# Nanobody variants against the actinorhodin acyl carrier protein

Target, the actinorhodin polyketide synthase acyl carrier protein of Streptomyces coelicolor: MATLLTTDDLRRALVECAGETDGTDLSGDFLDLRFEDIGYDSLALMETAARLESRYGVSIPDDVAGRVDTPRELLDLINGALAEAA

Starting nanobody (VHH): EVQLVESGGGVVQPGRSLRLSCAASGFPFRLYEMHWVRQAPGKGLEWIGNIDFDGDTNYNPSLKSLVTISRDDSTNTLYLQMNSLRAEDTAIYYCARGSSGASGGLEALAYWGKGTLVTVSS

Co-folded model of the target and the binder:
Amino acid sequence: MATLLTTDDLRRALVECAGETDGTDLSGDFLDLRFEDIGYDSLALMETAARLESRYGVSIPDDVAGRVDTPRELLDLINGALAEAA
Amino acid sequence: EVQLVESGGGVVQPGRSLRLSCAASGFPFRLYEMHWVRQAPGKGLEWIGNIDFDGDTNYNPSLKSLVTISRDDSTNTLYLQMNSLRAEDTAIYYCARGSSGASGGLEALAYWGKGTLVTVSS
């Protein structure tokens, strides 16, 4: 039974990767905010995706991960990969 | 759960046009290359074409003048426009999700809809 990421799991991963953007408030409804609006560029996003891939044992092509616009899309992408692996 | 649901099939007369739809859910639709494939009765699968995340399309050369693929990422819907239909276009039409990233071939298509039947009857 694959363990799917929750919103809280994603929030923690984003905060861990952000470092410099600790002032960004992710405590509210953040799933539909655009990454560019909360201070994540493509490199930071790919770093976050890579960390999640390692932690959860999934593989997401870098070009797809780099095109994600919102945390919801990232969550669905990782959880889709987890469901495929199970 | 990944779901792809085709609709718009039915019986049409030769020479008419038909637009098929594929409603997608359970995955971030806009990030994925999407495909249309058909299977005529008693035949193998025939790739129709695809559309990538940027909206760029590729078509089976033998069908290129007859079909147009489009997508609407705001409604998670894939479309197939078919024109000048002939009896040989009678088939079950499937939408399919490509794998993450650019990859070709029918074996790369892990997720398929149930299909919608198009019958072109004179």

The site on the target comprises helical residues V64, R67, E73, D76, L77, G80, A81, A83 and E84, together with loop residues S59, I60, P61, V68 and D69. All structures and outcomes here are computed, and none is confirmed by experiment.

Each design is built from the baseline, the best variant so far, and compared with it. Substitutions are always in the binder, and numbering runs sequentially along each chain instead of following an antibody scheme.

## 1. R30->K + N58->D + S100->I

These substitutions fall in CDR1, CDR2 and CDR3 respectively. The starting nanobody has no reliable placement on the target, so the old residues have no assignable partners. With all three in place, predicted binding stays level. The placement remains uncertain, and the start stays as the baseline.

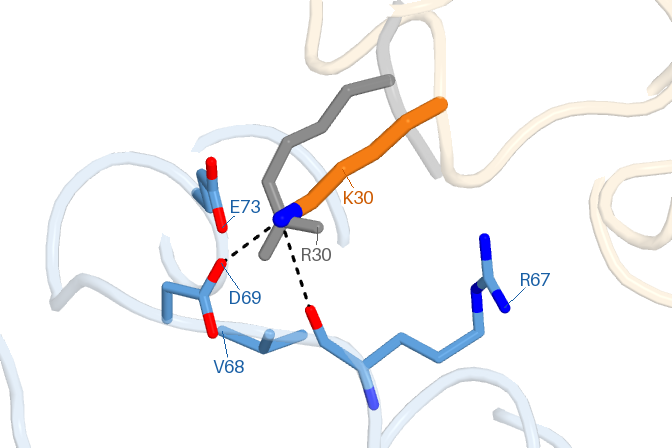
R30->K, with the old side chain in gray, the new one in orange, and target R67, V68, D69 and E73 in blue. Dashes in these pictures mark polar contacts in a single prediction; the discussion ignores those that don't recur across predictions.

## 2. S100->V

A small polar CDR3 residue with no known partner becomes branched and hydrophobic. The S100->V variant's computed binding is on par with the baseline's. Valine alone does not settle the nanobody on the target, and the design is set aside.

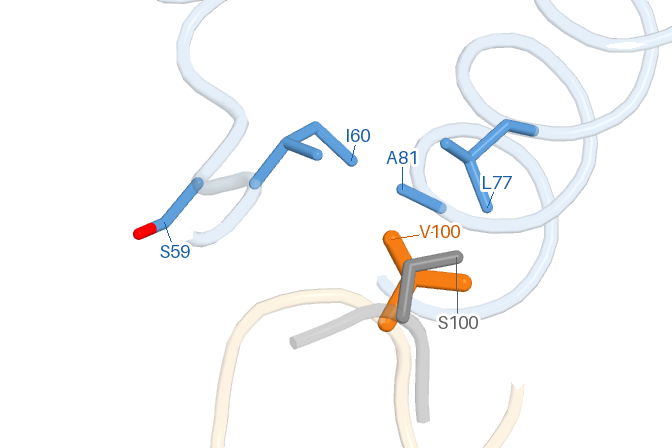
S100->V near target S59, I60, L77 and A81, with the old binder overlaid on the new pose.

## 3. R30->K

This CDR1 substitution keeps the positive charge at a position whose contacts are unresolved. Checked in silico, R30->K looks like a wash. No dependable pose emerges, and the baseline is unchanged.

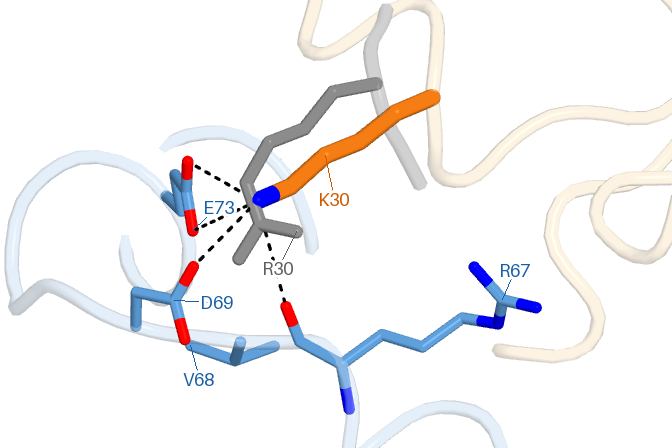
R30->K beside target R67, V68, D69 and E73.

## 4. D54->T

Threonine removes a negative charge from CDR2, where D54 has no defined partner. Built from the baseline, the D54->T variant is predicted to be the weaker binder and is dropped. Neither version docks reliably, so contacts cannot explain the loss.

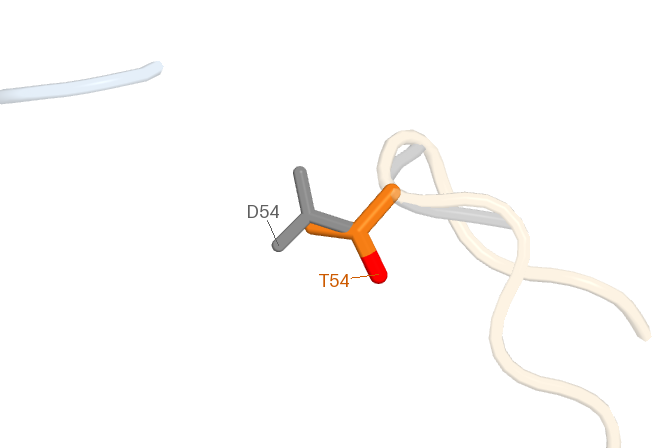
D54->T, with the old binder overlaid on the new pose and no target residue near enough to draw.

## 5. R30->K + F53->L + S100->V

Two substitutions already tried singly join an aromatic-to-aliphatic change in CDR2. None of the old residues has established contacts. With the three in place, predicted binding rises sharply, and this design becomes the baseline.

The nanobody now adopts a defined pose. K30 forms salt bridges with target D69 and E73, while L53 rests against target V64 and R67. V100 lies against target I60 and L77 and makes a backbone hydrogen bond to target E84. Charge pairing beside hydrophobic packing plausibly anchors the loops. F53->L is never tested alone, so the gain belongs to the combination.

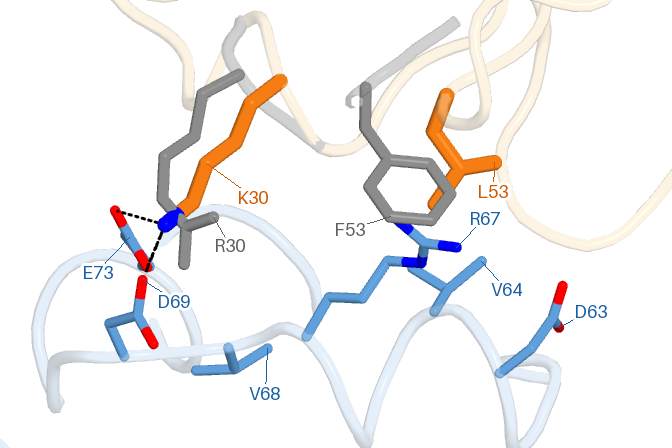
R30->K + F53->L among target D63, V64, R67, V68, D69 and E73.

## 6. D54->Q + R97->K + S99->Y

In the baseline, D54 forms a salt bridge with target R67. In CDR3, R97 forms another with target E84, which S99 only grazes. The triple variant's modelled binding is comparable to the baseline's, and it is not adopted.

Q54 trades its salt bridge for a hydrogen bond to target D63. K97 keeps the bridge to target E84, and binder Y99 and A110 pack against that glutamate. K30 also gains a hydrogen bond to the backbone of target R67. These additions may offset the lost charge pair.

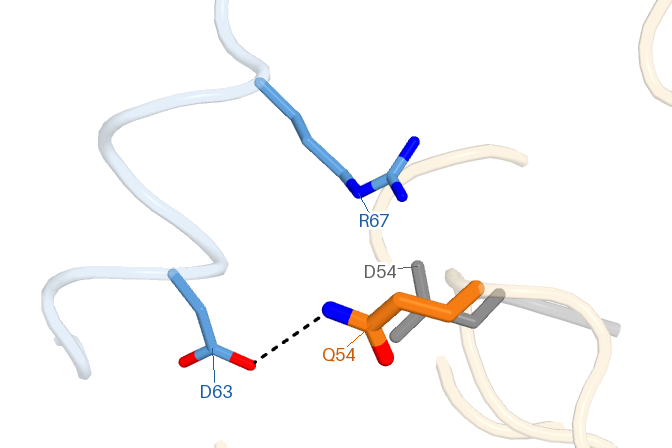
D54->Q beside target D63 and R67.

## 7. S99->G + V100->I + E107->D

All three positions lie in CDR3. S99 skims target E84, V100 contacts target I60, L77 and E84, and E107 has no persistent partner. In silico, the combination looks like a downgrade, so the baseline stands.

Neither G99 nor D107 holds a target contact. I100 packs against target V64, L77 and A81 but lacks the backbone hydrogen bond. Binder L31 gains target V64, while L53 loses it and Y32 loses target L77. A more flexible loop carrying a larger side chain may shift the interface, though no single substitution can be blamed.

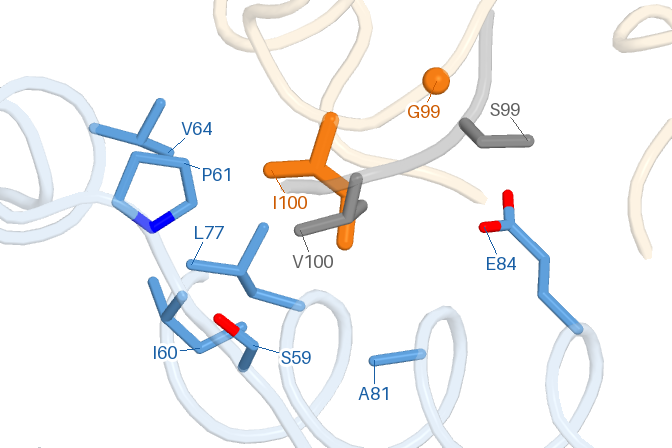
V100->I + S99->G with target I60, V64, L77, A81 and E84.

## 8. G98->A

Alanine adds a methyl group at a CDR3 position that only brushes target E84. The G98->A variant is predicted to be the stronger binder and becomes the baseline.

A98 itself still makes only marginal contact, but its neighbor S99 gains a hydrogen bond to target E84. Alanine permits fewer backbone conformations than glycine, so the benefit may come from steadying the loop.

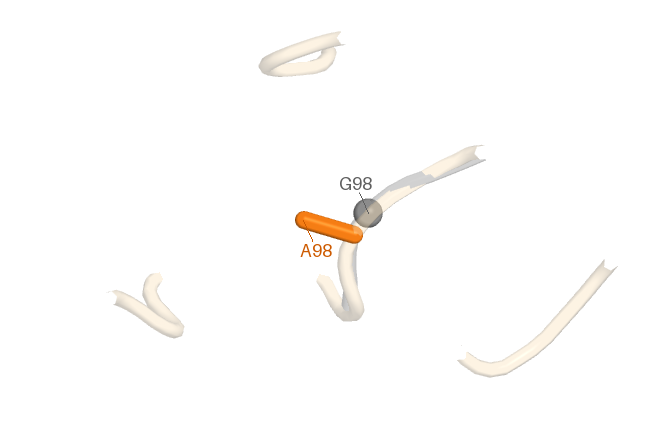
G98->A, with no target residue close enough to show.

## 9. S99->R

A long, positively charged side chain replaces the serine that hydrogen bonds to target E84. With S99->R in place, predicted binding rises, and the substitution is carried forward.

R99 lies against target E84 without that hydrogen bond, and V100 loses contact with target I60. No salt bridge is modelled for R99, but its larger surface and positive charge probably suit this acidic spot.

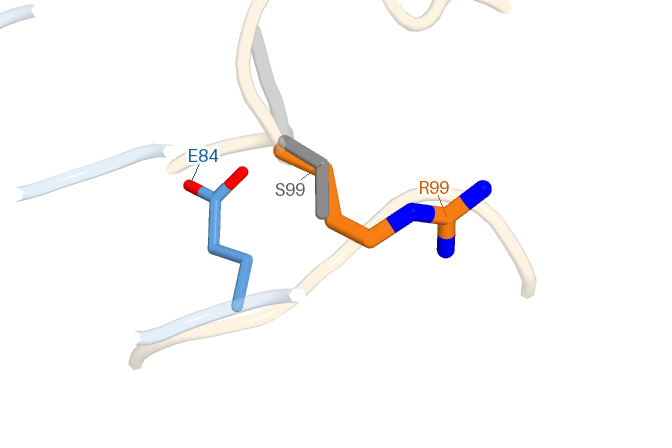
S99->R next to target E84.

## 10. R97->K

R97 forms a salt bridge with target E84, and lysine offers the same charge on a shorter side chain. The R97->K variant's computed binding is weaker than the baseline's, so arginine stays.

The bridge survives and V100 regains target I60, so the contacts do not explain the decline. Arginine's broader hydrogen-bonding group may fit better, a difference that the other substitutions or the different loop sequence could have masked in design 6.

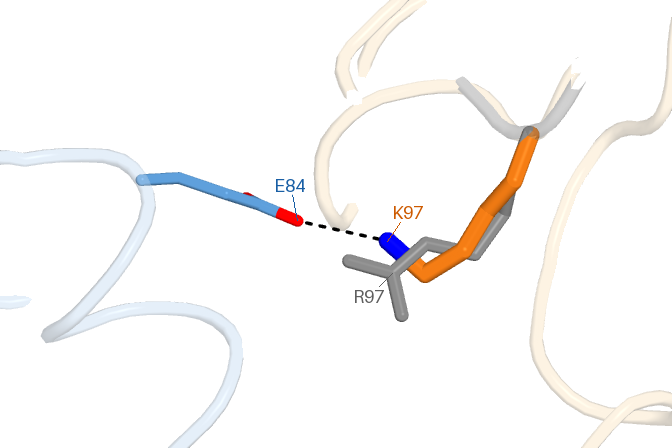
R97->K next to target E84.

## 11. L31->R + D54->S + R99->K

L31 in CDR1 packs against target R67 and L77, D54 pairs with target R67, and R99 leans on target E84. Checked computationally, this set looks like a major downgrade and is discarded.

The nanobody no longer has a trustworthy pose. One plausible cause is that the design puts a positive charge beside target R67 while removing that residue's acidic partner and a hydrophobic contact. The individual effects cannot be separated.

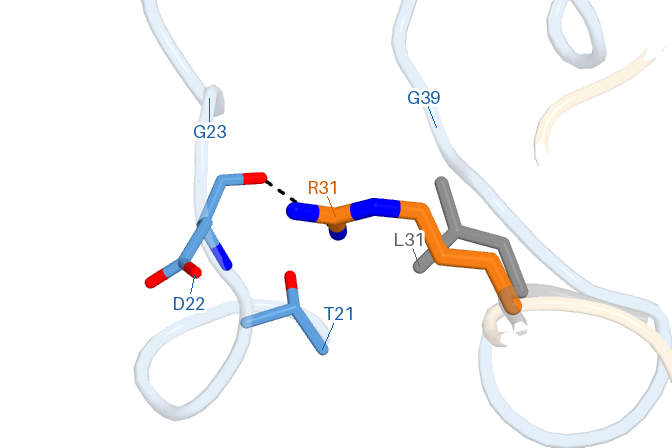
L31->R near target T21, D22, G23 and G39, with the old binder overlaid on the new pose.

## 12. P28->K + Y32->N + D54->Q

In CDR1, P28 sits against target E73 and D76, and Y32 covers target L77. D54 supplies the salt bridge to target R67. The resulting variant is predicted to be a far weaker binder, and the baseline is retained.

Its placement is too uncertain to assign contacts. Because D54->Q is tolerated in design 6, suspicion falls on losing the rigid proline, the aromatic ring or both, although the backgrounds differ.

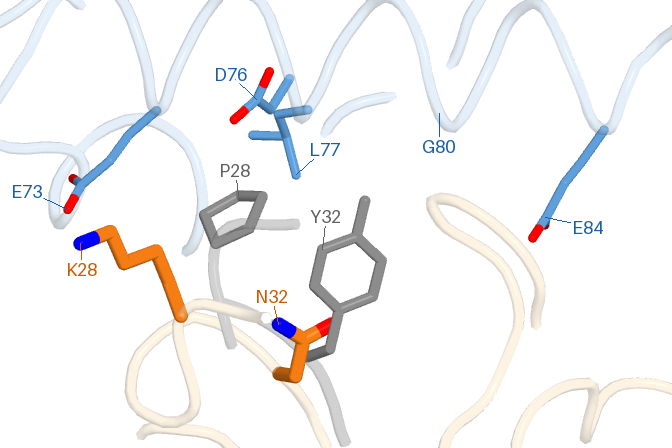
P28->K + Y32->N with target E73, D76, L77, G80 and E84.

## 13. P28->H

Histidine replaces the proline that rests on target E73 and D76. With P28->H in place, modelled binding holds level, and the baseline keeps proline.

H28 preserves both contacts and adds a hydrogen bond to target D76. L31 gains target V68, while V100 exchanges its packing on target L77 for target G80 and E84. These shifts may cancel out, and proline itself appears not to be essential.

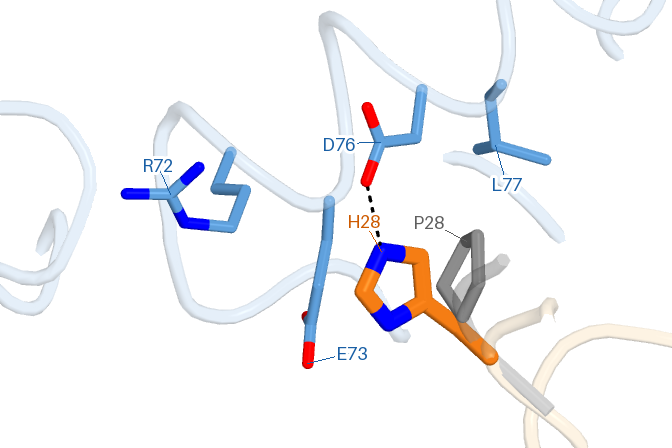
P28->H beside target R72, E73, D76 and L77.

## 14. Y32->F + A98->G + V100->I

Y32 contacts target L77, and A98 scarcely reaches target E84. V100 packs against target L77 and A81, with a backbone hydrogen bond to target E84. This variant's expected binding is about equal to the baseline's, and it is not carried forward.

F32 still covers target L77, suggesting that this contact depends on the ring. G98 has no stable partner, and I100 packs against target G80, A81 and E84 while keeping the hydrogen bond. Elsewhere, P28 gains target L77, L31 takes over target V64 from L53, and R99 hydrogen bonds to the backbone of target E84. The new contacts may compensate for restoring glycine.

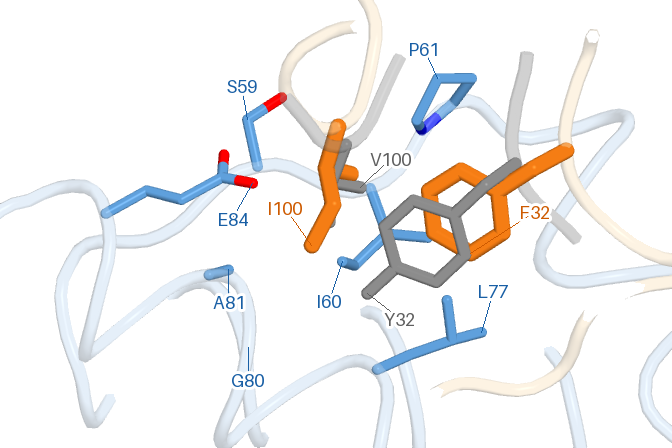
V100->I + Y32->F with target I60, L77, G80, A81 and E84.

## The best design and what the target favors

Design 9 ranks best overall, with R30->K + F53->L + G98->A + S99->R + S100->V. Its predicted binding is far stronger than the start's, and its interface is modelled with moderate confidence.

Final sequence: EVQLVESGGGVVQPGRSLRLSCAASGFPFKLYEMHWVRQAPGKGLEWIGNIDLDGDTNYNPSLKSLVTISRDDSTNTLYLQMNSLRAEDTAIYYCARARVGASGGLEALAYWGKGTLVTVSS

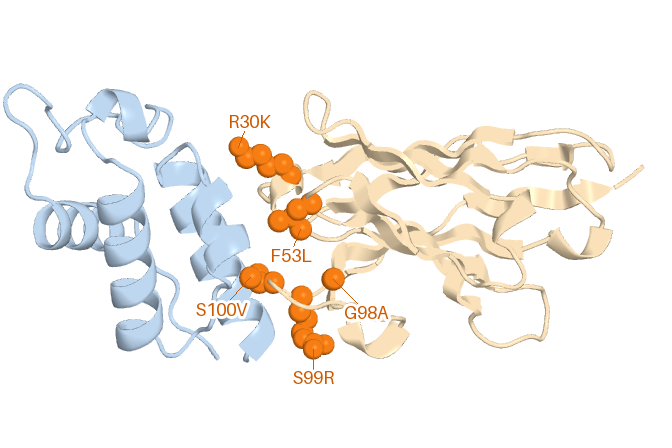
The whole final complex, with the target in pale blue, the binder in pale orange, and side chains that differ from the start as orange spheres.

The predictions favor hydrophobic packing supported by complementary charges. Binder L31, Y32, L53 and V100 cover the surface formed by target V64, R67, L77 and A81, which suggests aliphatic side chains at 31, 53 and 100 and an aromatic ring at 32. Around them, K30 pairs with target D69 and E73, D54 pairs with target R67, and arginines at 97 and 99 meet target E84. Alanine is preferred to glycine at binder position 98, and either proline or histidine serves at 28.

The predictions argue against lysine at 97, even though it keeps the salt bridge, and against combinations that disrupt the packing of L31 or Y32 while removing the negative charge at 54.